Student: The target is a bacterial DUF3303 domain-containing protein: MQFMLTWTLHPETFEEALQYFSQLTPEDDREQLGESVTLVGRWNDLVSRTGVAILESDDVSAVNDFCLKWTNVCDMKITPVMNDEKVRALGKSRS

The starting nanobody is: EVQLVESGGGLVQAGGSLRLSCVASGITVESEILAWYRQPPGNERDWVATISKVLIFEADSVKGRFTVSRDNAKNTLYLQMNSLEPEDTATYYCWDKTSKIWGQGTLVTVSS

Predicted complex (target, then binder):
Amino acid sequence: MQFMLTWTLHPETFEEALQYFSQLTPEDDREQLGESVTLVGRWNDLVSRTGVAILESDDVSAVNDFCLKWTNVCDMKITPVMNDEKVRALGKSRS
Amino acid sequence: EVQLVESGGGLVQAGGSLRLSCVASGITVESEILAWYRQPPGNERDWVATISKVLIFEADSVKGRFTVSRDNAKNTLYLQMNSLEPEDTATYYCWDKTSKIWGQGTLVTVSS
């Protein structure tokens, strides 16, 4: 199952959060997400202090637990989404 | 010169608690990204927890049982381990991300 994660970083902790993130590697991402959550892709808009990521997991609690670690530095939204394969399959089933 | 010295390891029964300490010199614990790792006997080193100025992360296997913290006045990193299980038996290391320096390790043995 895929989730679109969107966020806005708090201004007062932006520099600390950016410094922290700048030190991370993809291996650090995997460790922090845990075994049940996979990062598909992530993009940041640093000027607006916003970003978006696609996470893959069958465990909504694990997705929320990860996001809650960040809530002291950003506001987050989790939205369930579908990839092209699932959208196309759903569309075919409707005809 | 960066040095990290762990202590507080020992033998404990399952369900027990221990608090590990990592005293740092050559860095300021408040501003660094620091981590705890552990190496079970005969296995590779596993990540346990990371602490920074504003964020804390723990491995799934220790969530709710282990708490990482620091005392800036003592320049010391802590790992509070509760509800210990035999699978937690390992040598525990602290690590500084900037310098990539490891401590010497402290052995924790959890008996059933």

Tutor: All structures and binding outcomes here are computational predictions, not measurements.

Student: Numbering sequentially along each chain, the first step makes p.Thr50Ala, p.Val54Ile and p.Leu55Phe in the binder's CDR2, and p.Lys97Arg in CDR3. What happens?

Tutor: Thr50 grazes the target's Tyr20, Val54 meets its Glu16, Asn72 and Val73, and Leu55 its Tyr20, Trp70 and Val73. Lys97 bonds to target Gln23 and Asp28. The variant scores far below the start, which remains the incumbent. It has no reliably predicted binding mode, so contacts cannot identify a culprit.

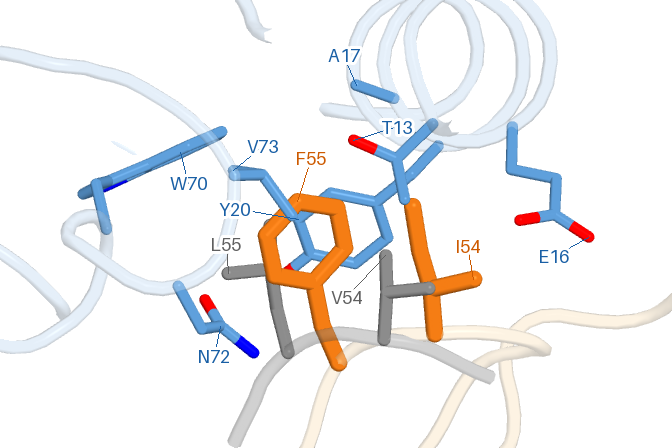
Binder changes p.Leu55Phe and p.Val54Ile near target Tyr20, Trp70 and Val73, with old side chains gray, new ones orange and target residues blue. Throughout, dashed lines are the polar contacts of just the one model drawn; only those that persist from model to model count as bonds in the text.

Student: What about p.Ser52Tyr in CDR2, where serine touches the target's Tyr20?

Tutor: It scores above the incumbent and replaces it. The pose shifts, and Tyr52 lies against target Gln19 and Tyr20 while hydrogen-bonding to Gln23. The ring probably covers helix surface that serine cannot reach.

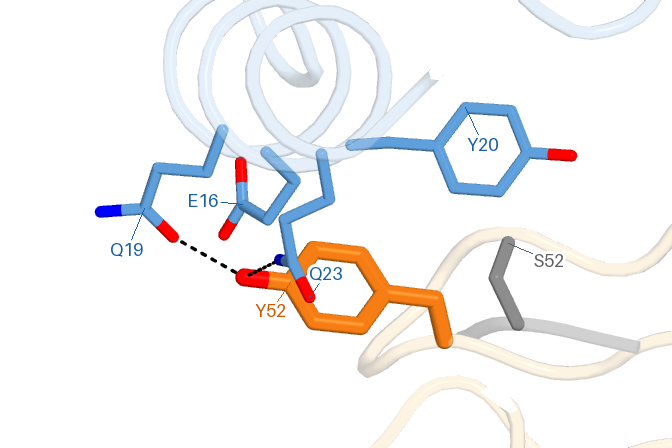
p.Ser52Tyr beside target Gln19, Tyr20 and Gln23.

Student: Next come p.Thr50Leu, p.Leu55Met, p.Phe57His and p.Thr98Asn.

Tutor: Leu55 now rests on the target's Thr13, Glu16, Ala17 and Tyr20, and Phe57 of CDR2 on its Tyr20 and Trp70. Thr50 and Thr98 skim target Tyr20 and Gln23, respectively. The set is inferior by the score and is dropped. Met55 moves toward target Trp70 and Val73, and His57 hydrogen-bonds to Tyr20 and the Lys69 backbone, but these contacts don't explain the decline.

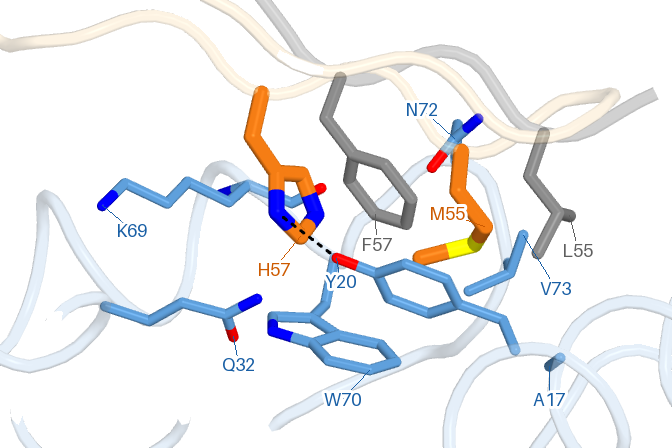
p.Leu55Met and p.Phe57His near target Tyr20, Lys69 and Trp70.

Student: And p.Ile33Val in CDR1, with p.Tyr52Asp, p.Phe57Arg and p.Lys97Phe?

Tutor: Ile33 contacts the target's Tyr20 and Gln23, Lys97 its Leu24 and Asp28, and Tyr52 and Phe57 both flank its Tyr20. This scores below the incumbent. The binder docks differently, with Arg57 pairing with target Asp28 and Phe97 reaching Trp70. Trading two rings for charges may unsettle the original fit, though no change is isolated.

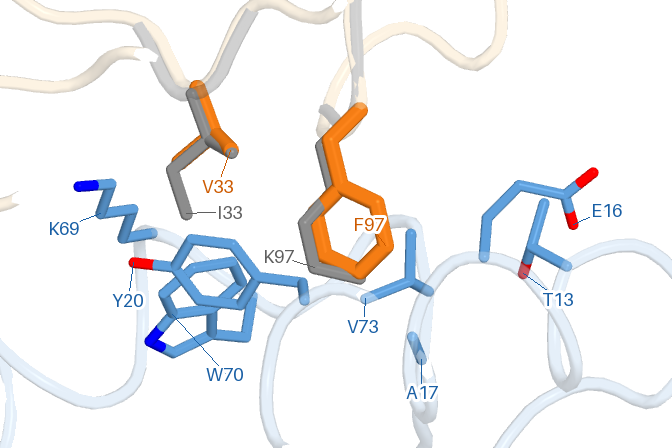
p.Lys97Phe and p.Ile33Val near target Tyr20 and Trp70, with the old binder laid onto the new pose.

Student: How do p.Tyr52Ser, p.Glu58Tyr, p.Thr98Ser and p.Ser99Asn fare?

Tutor: Tyr52 holds the target's Gln19, Tyr20 and Gln23. Glu58 in CDR2 brushes its Lys69, Thr98 brushes its Gln23, and Ser99 in CDR3 has no lasting partner. The result is far inferior by the score, with no dependable pose. Losing the ring plausibly contributes.

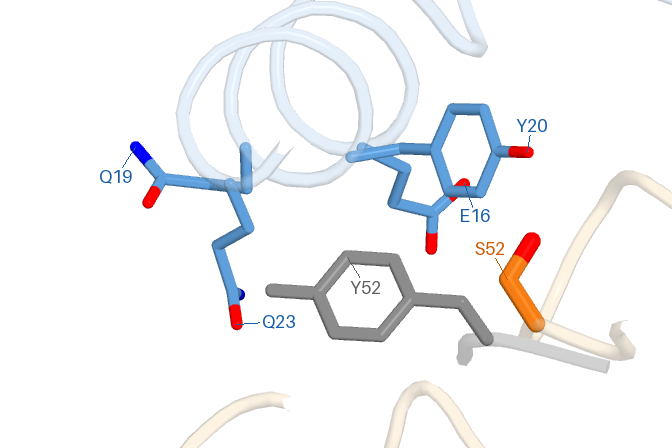
p.Tyr52Ser near target Gln19, Tyr20 and Gln23.

Student: What about p.Thr50Arg, where threonine hardly reaches the target's Tyr20?

Tutor: Superior by the score, it becomes the incumbent. Arg50 forms salt bridges with target Asp28 and Glu31 and hydrogen bonds with Tyr20 and Gln32. The binder's framework joins in, with Tyr37 and Trp47 meeting target Glu31. A long, positive side chain seems well matched to this acidic patch.

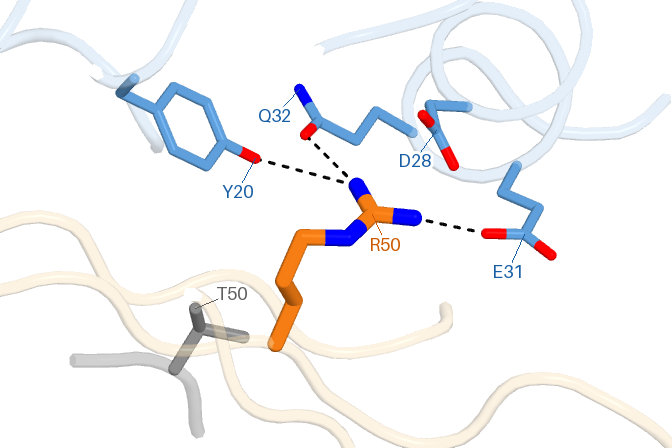
p.Thr50Arg with target Tyr20, Asp28, Glu31 and Gln32.

Student: Then p.Ser31Asp and p.Glu32Gln in CDR1, with p.Lys97Leu and p.Ser99Gly?

Tutor: Of these, only Lys97 has steady partners, touching target Gln23 and pairing with Asp28. The combination scores above the incumbent, and all four changes carry forward. Leu97 nestles against target Gln23 and Leu24, and binder Thr98 gains a hydrogen bond to Gln23. With Arg50 already serving Asp28, a nonpolar residue may suit this spot, but the credit cannot be divided.

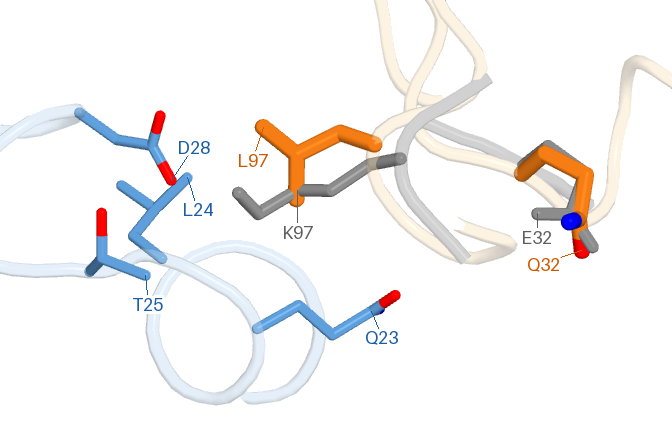
Binder changes p.Lys97Leu and p.Glu32Gln, with target Gln23, Leu24 and Asp28.

Student: What does p.Tyr52Ser do alone, now that the ring spans the target's Glu16, Gln19 and Tyr20?

Tutor: It scores below the incumbent. Ser52 keeps only target Tyr20, and Arg50 loses its hydrogen bond to that residue. The ring therefore appears to matter even with arginine present.

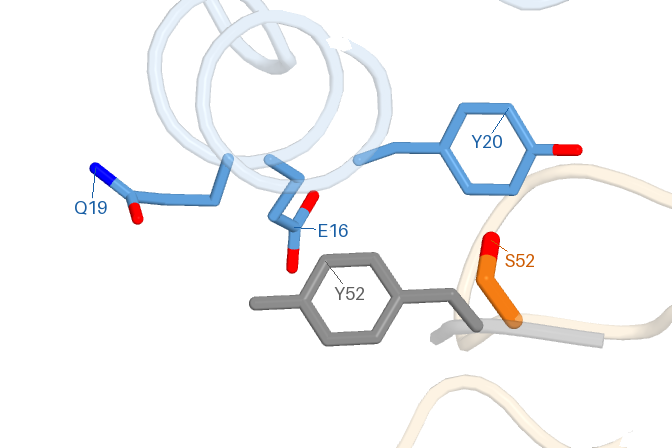
p.Tyr52Ser beside target Glu16, Gln19 and Tyr20.

Student: And p.Val54Ile, where valine's backbone bonds to the target's Asn72?

Tutor: The score is about level, so valine stays. Ile54 keeps that bond, adds a backbone bond to target Glu16, and touches Thr13 and Val73. Extra contacts need not improve predicted binding.

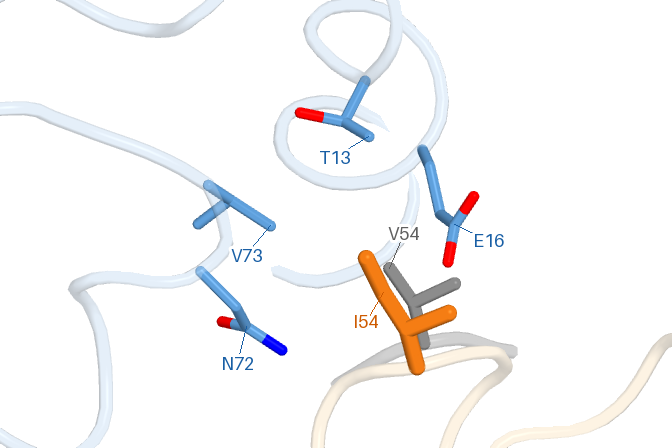
p.Val54Ile near target Thr13, Glu16, Asn72 and Val73.

Student: What about p.Glu58Gln? Glutamate has a backbone hydrogen bond with the target's Lys69.

Tutor: The two designs score about alike, and the incumbent stands. Gln58 retains the bond, suggesting that the charge is dispensable.

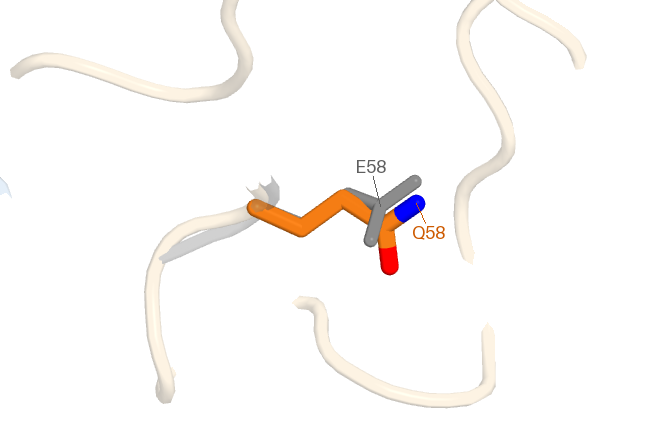
p.Glu58Gln, with no target residue close enough to be drawn.

Student: Next is p.Arg50Met, at the residue linking the target's Tyr20, Asp28, Glu31 and Gln32.

Tutor: That scores far below the incumbent. Met50 touches only target Tyr20, and binder Tyr37 and Trp47 let go of Glu31. Methionine offers length without charge or hydrogen-bond donors, which seems not to be enough.

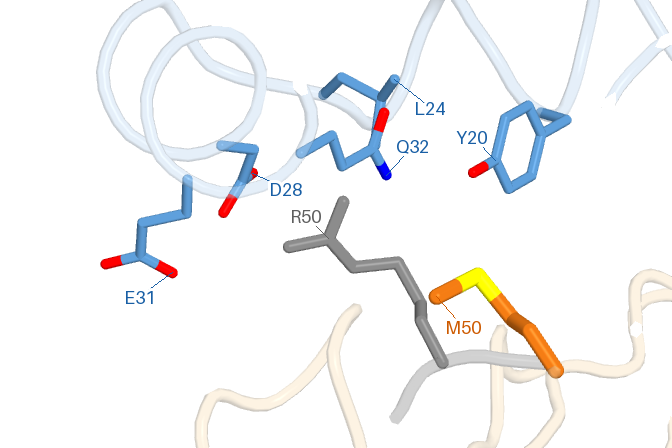
p.Arg50Met facing target Tyr20, Asp28, Glu31 and Gln32.

Student: And p.Arg50Thr, returning that same residue to its starting identity?

Tutor: By the score, it is far inferior. Thr50 scarcely reaches target Tyr20, and the binder's framework Lys63 loses its salt bridge to target Asp65. Threonine is likely too short, as well as uncharged, to engage the acidic patch.

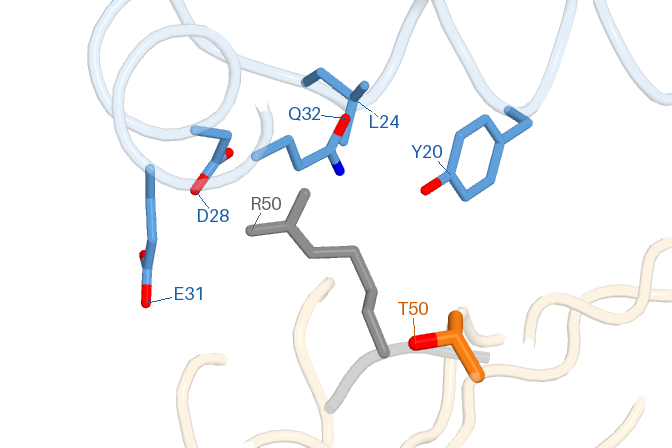
p.Arg50Thr facing target Tyr20, Asp28, Glu31 and Gln32.

Student: What if p.Arg50Thr comes with p.Ile33Thr, p.Tyr52Ser and p.Leu97His?

Tutor: Arg50 and Tyr52 hold the partners just described, while Ile33 contacts target Tyr20 and Gln23, and Leu97 target Gln23 and Leu24. The variant lands far below the incumbent in score. Thr33 hydrogen-bonds to target Gln23 and His97 keeps Leu24, but the arginine network and the ring are gone. Each of those losses hurts alone, so they probably account for much of this.

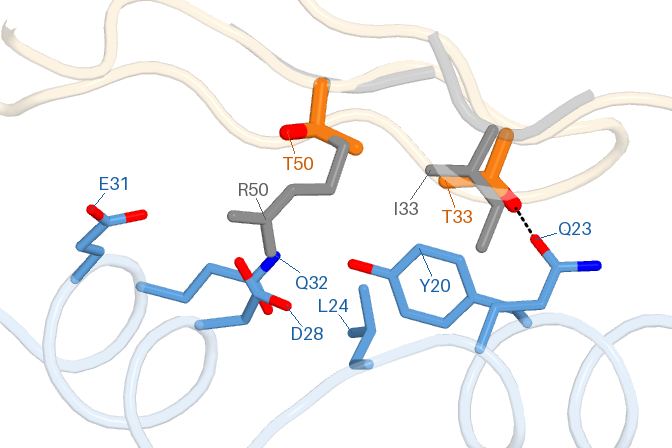
p.Arg50Thr and p.Ile33Thr near target Tyr20, Gln23, Asp28 and Glu31.

Student: How about p.Phe57Gln? The ring sits among the target's Tyr20, Gln32, Lys69 and Trp70.

Tutor: It scores roughly even, so phenylalanine remains. Gln57 hydrogen-bonds to target Tyr20, Gln32 and the Lys69 backbone, and still touches Trp70. Binder Arg50 loses its salt bridges in this model. The new bonds may compensate, or those bridges may not be arginine's whole contribution.

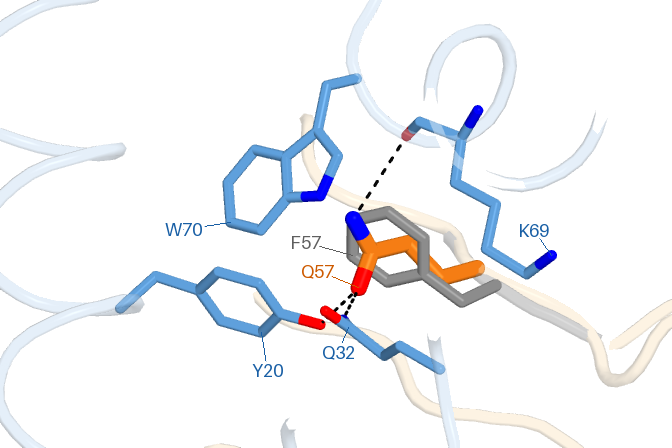
p.Phe57Gln among target Tyr20, Gln32, Lys69 and Trp70.

Student: And p.Phe57Tyr, in those same surroundings?

Tutor: Tyrosine is inferior by the score. It keeps the same neighbors without gaining a hydrogen bond, and the binder's framework Asp60 comes close to target Asp65. An unpartnered hydroxyl or repulsion between those acids could be responsible.

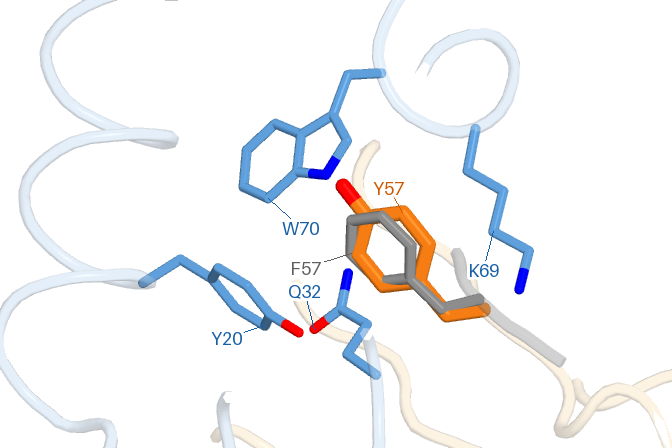
p.Phe57Tyr among target Tyr20, Gln32, Lys69 and Trp70.

Student: What of p.Ile33Ser, where isoleucine leans on the target's Tyr20 and Gln23?

Tutor: It scores below the incumbent. Ser33 hydrogen-bonds to target Gln23 but leaves Tyr20, and binder Leu97 loses Gln23. The polar bonds apparently do not repay the lost nonpolar contact.

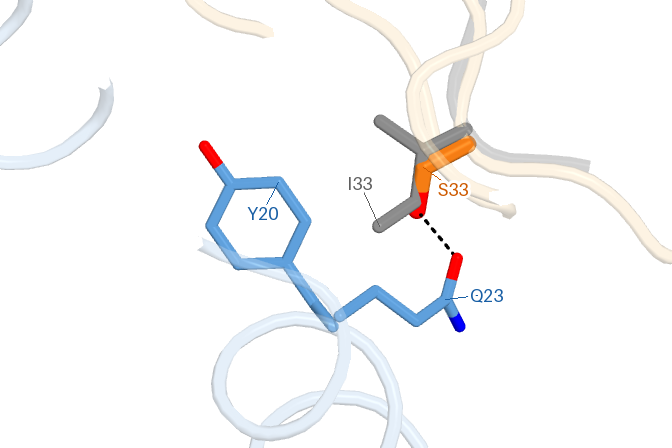
p.Ile33Ser beside target Tyr20 and Gln23.

Student: Which design is best overall?

Tutor: The incumbent carrying p.Ser31Asp, p.Glu32Gln, p.Thr50Arg, p.Ser52Tyr, p.Lys97Leu and p.Ser99Gly. It scores far above the start and has a confidently predicted interface: EVQLVESGGGLVQAGGSLRLSCVASGITVEDQILAWYRQPPGNERDWVARIYKVLIFEADSVKGRFTVSRDNAKNTLYLQMNSLEPEDTATYYCWDLTGKIWGQGTLVTVSS

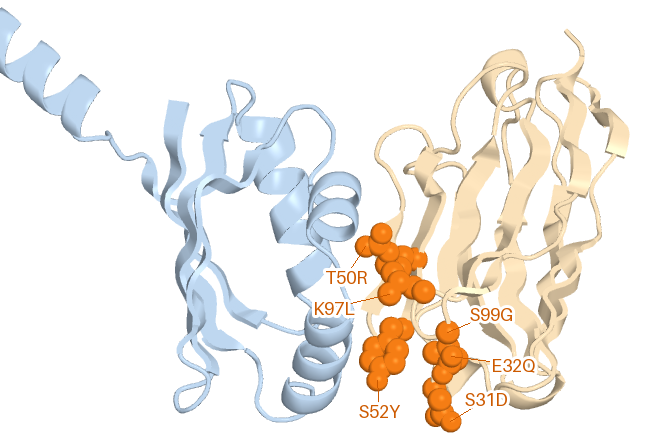
The final complex, with the target pale blue, the binder pale orange and side chains that differ from the start as orange spheres.

Student: So what does this target want from a binder?

Tutor: The predictions favor surrounding the target's Tyr20, with binder Ile33, Arg50, Tyr52, Leu55 and Phe57 all contributing contacts. They most clearly favor arginine at binder position 50, facing target Asp28 and Glu31, and a large ring at 52 along the helix bearing Gln19. Position 33 seems to prefer nonpolar bulk, and 57 accepts phenylalanine or glutamine. Leucine at 97 fits beside target Leu24, although its benefit is never isolated. Positions 54 and 58, which make backbone hydrogen bonds, tolerate conservative changes. The models argue against methionine or threonine at 50, serine at 33 or 52, and tyrosine at 57.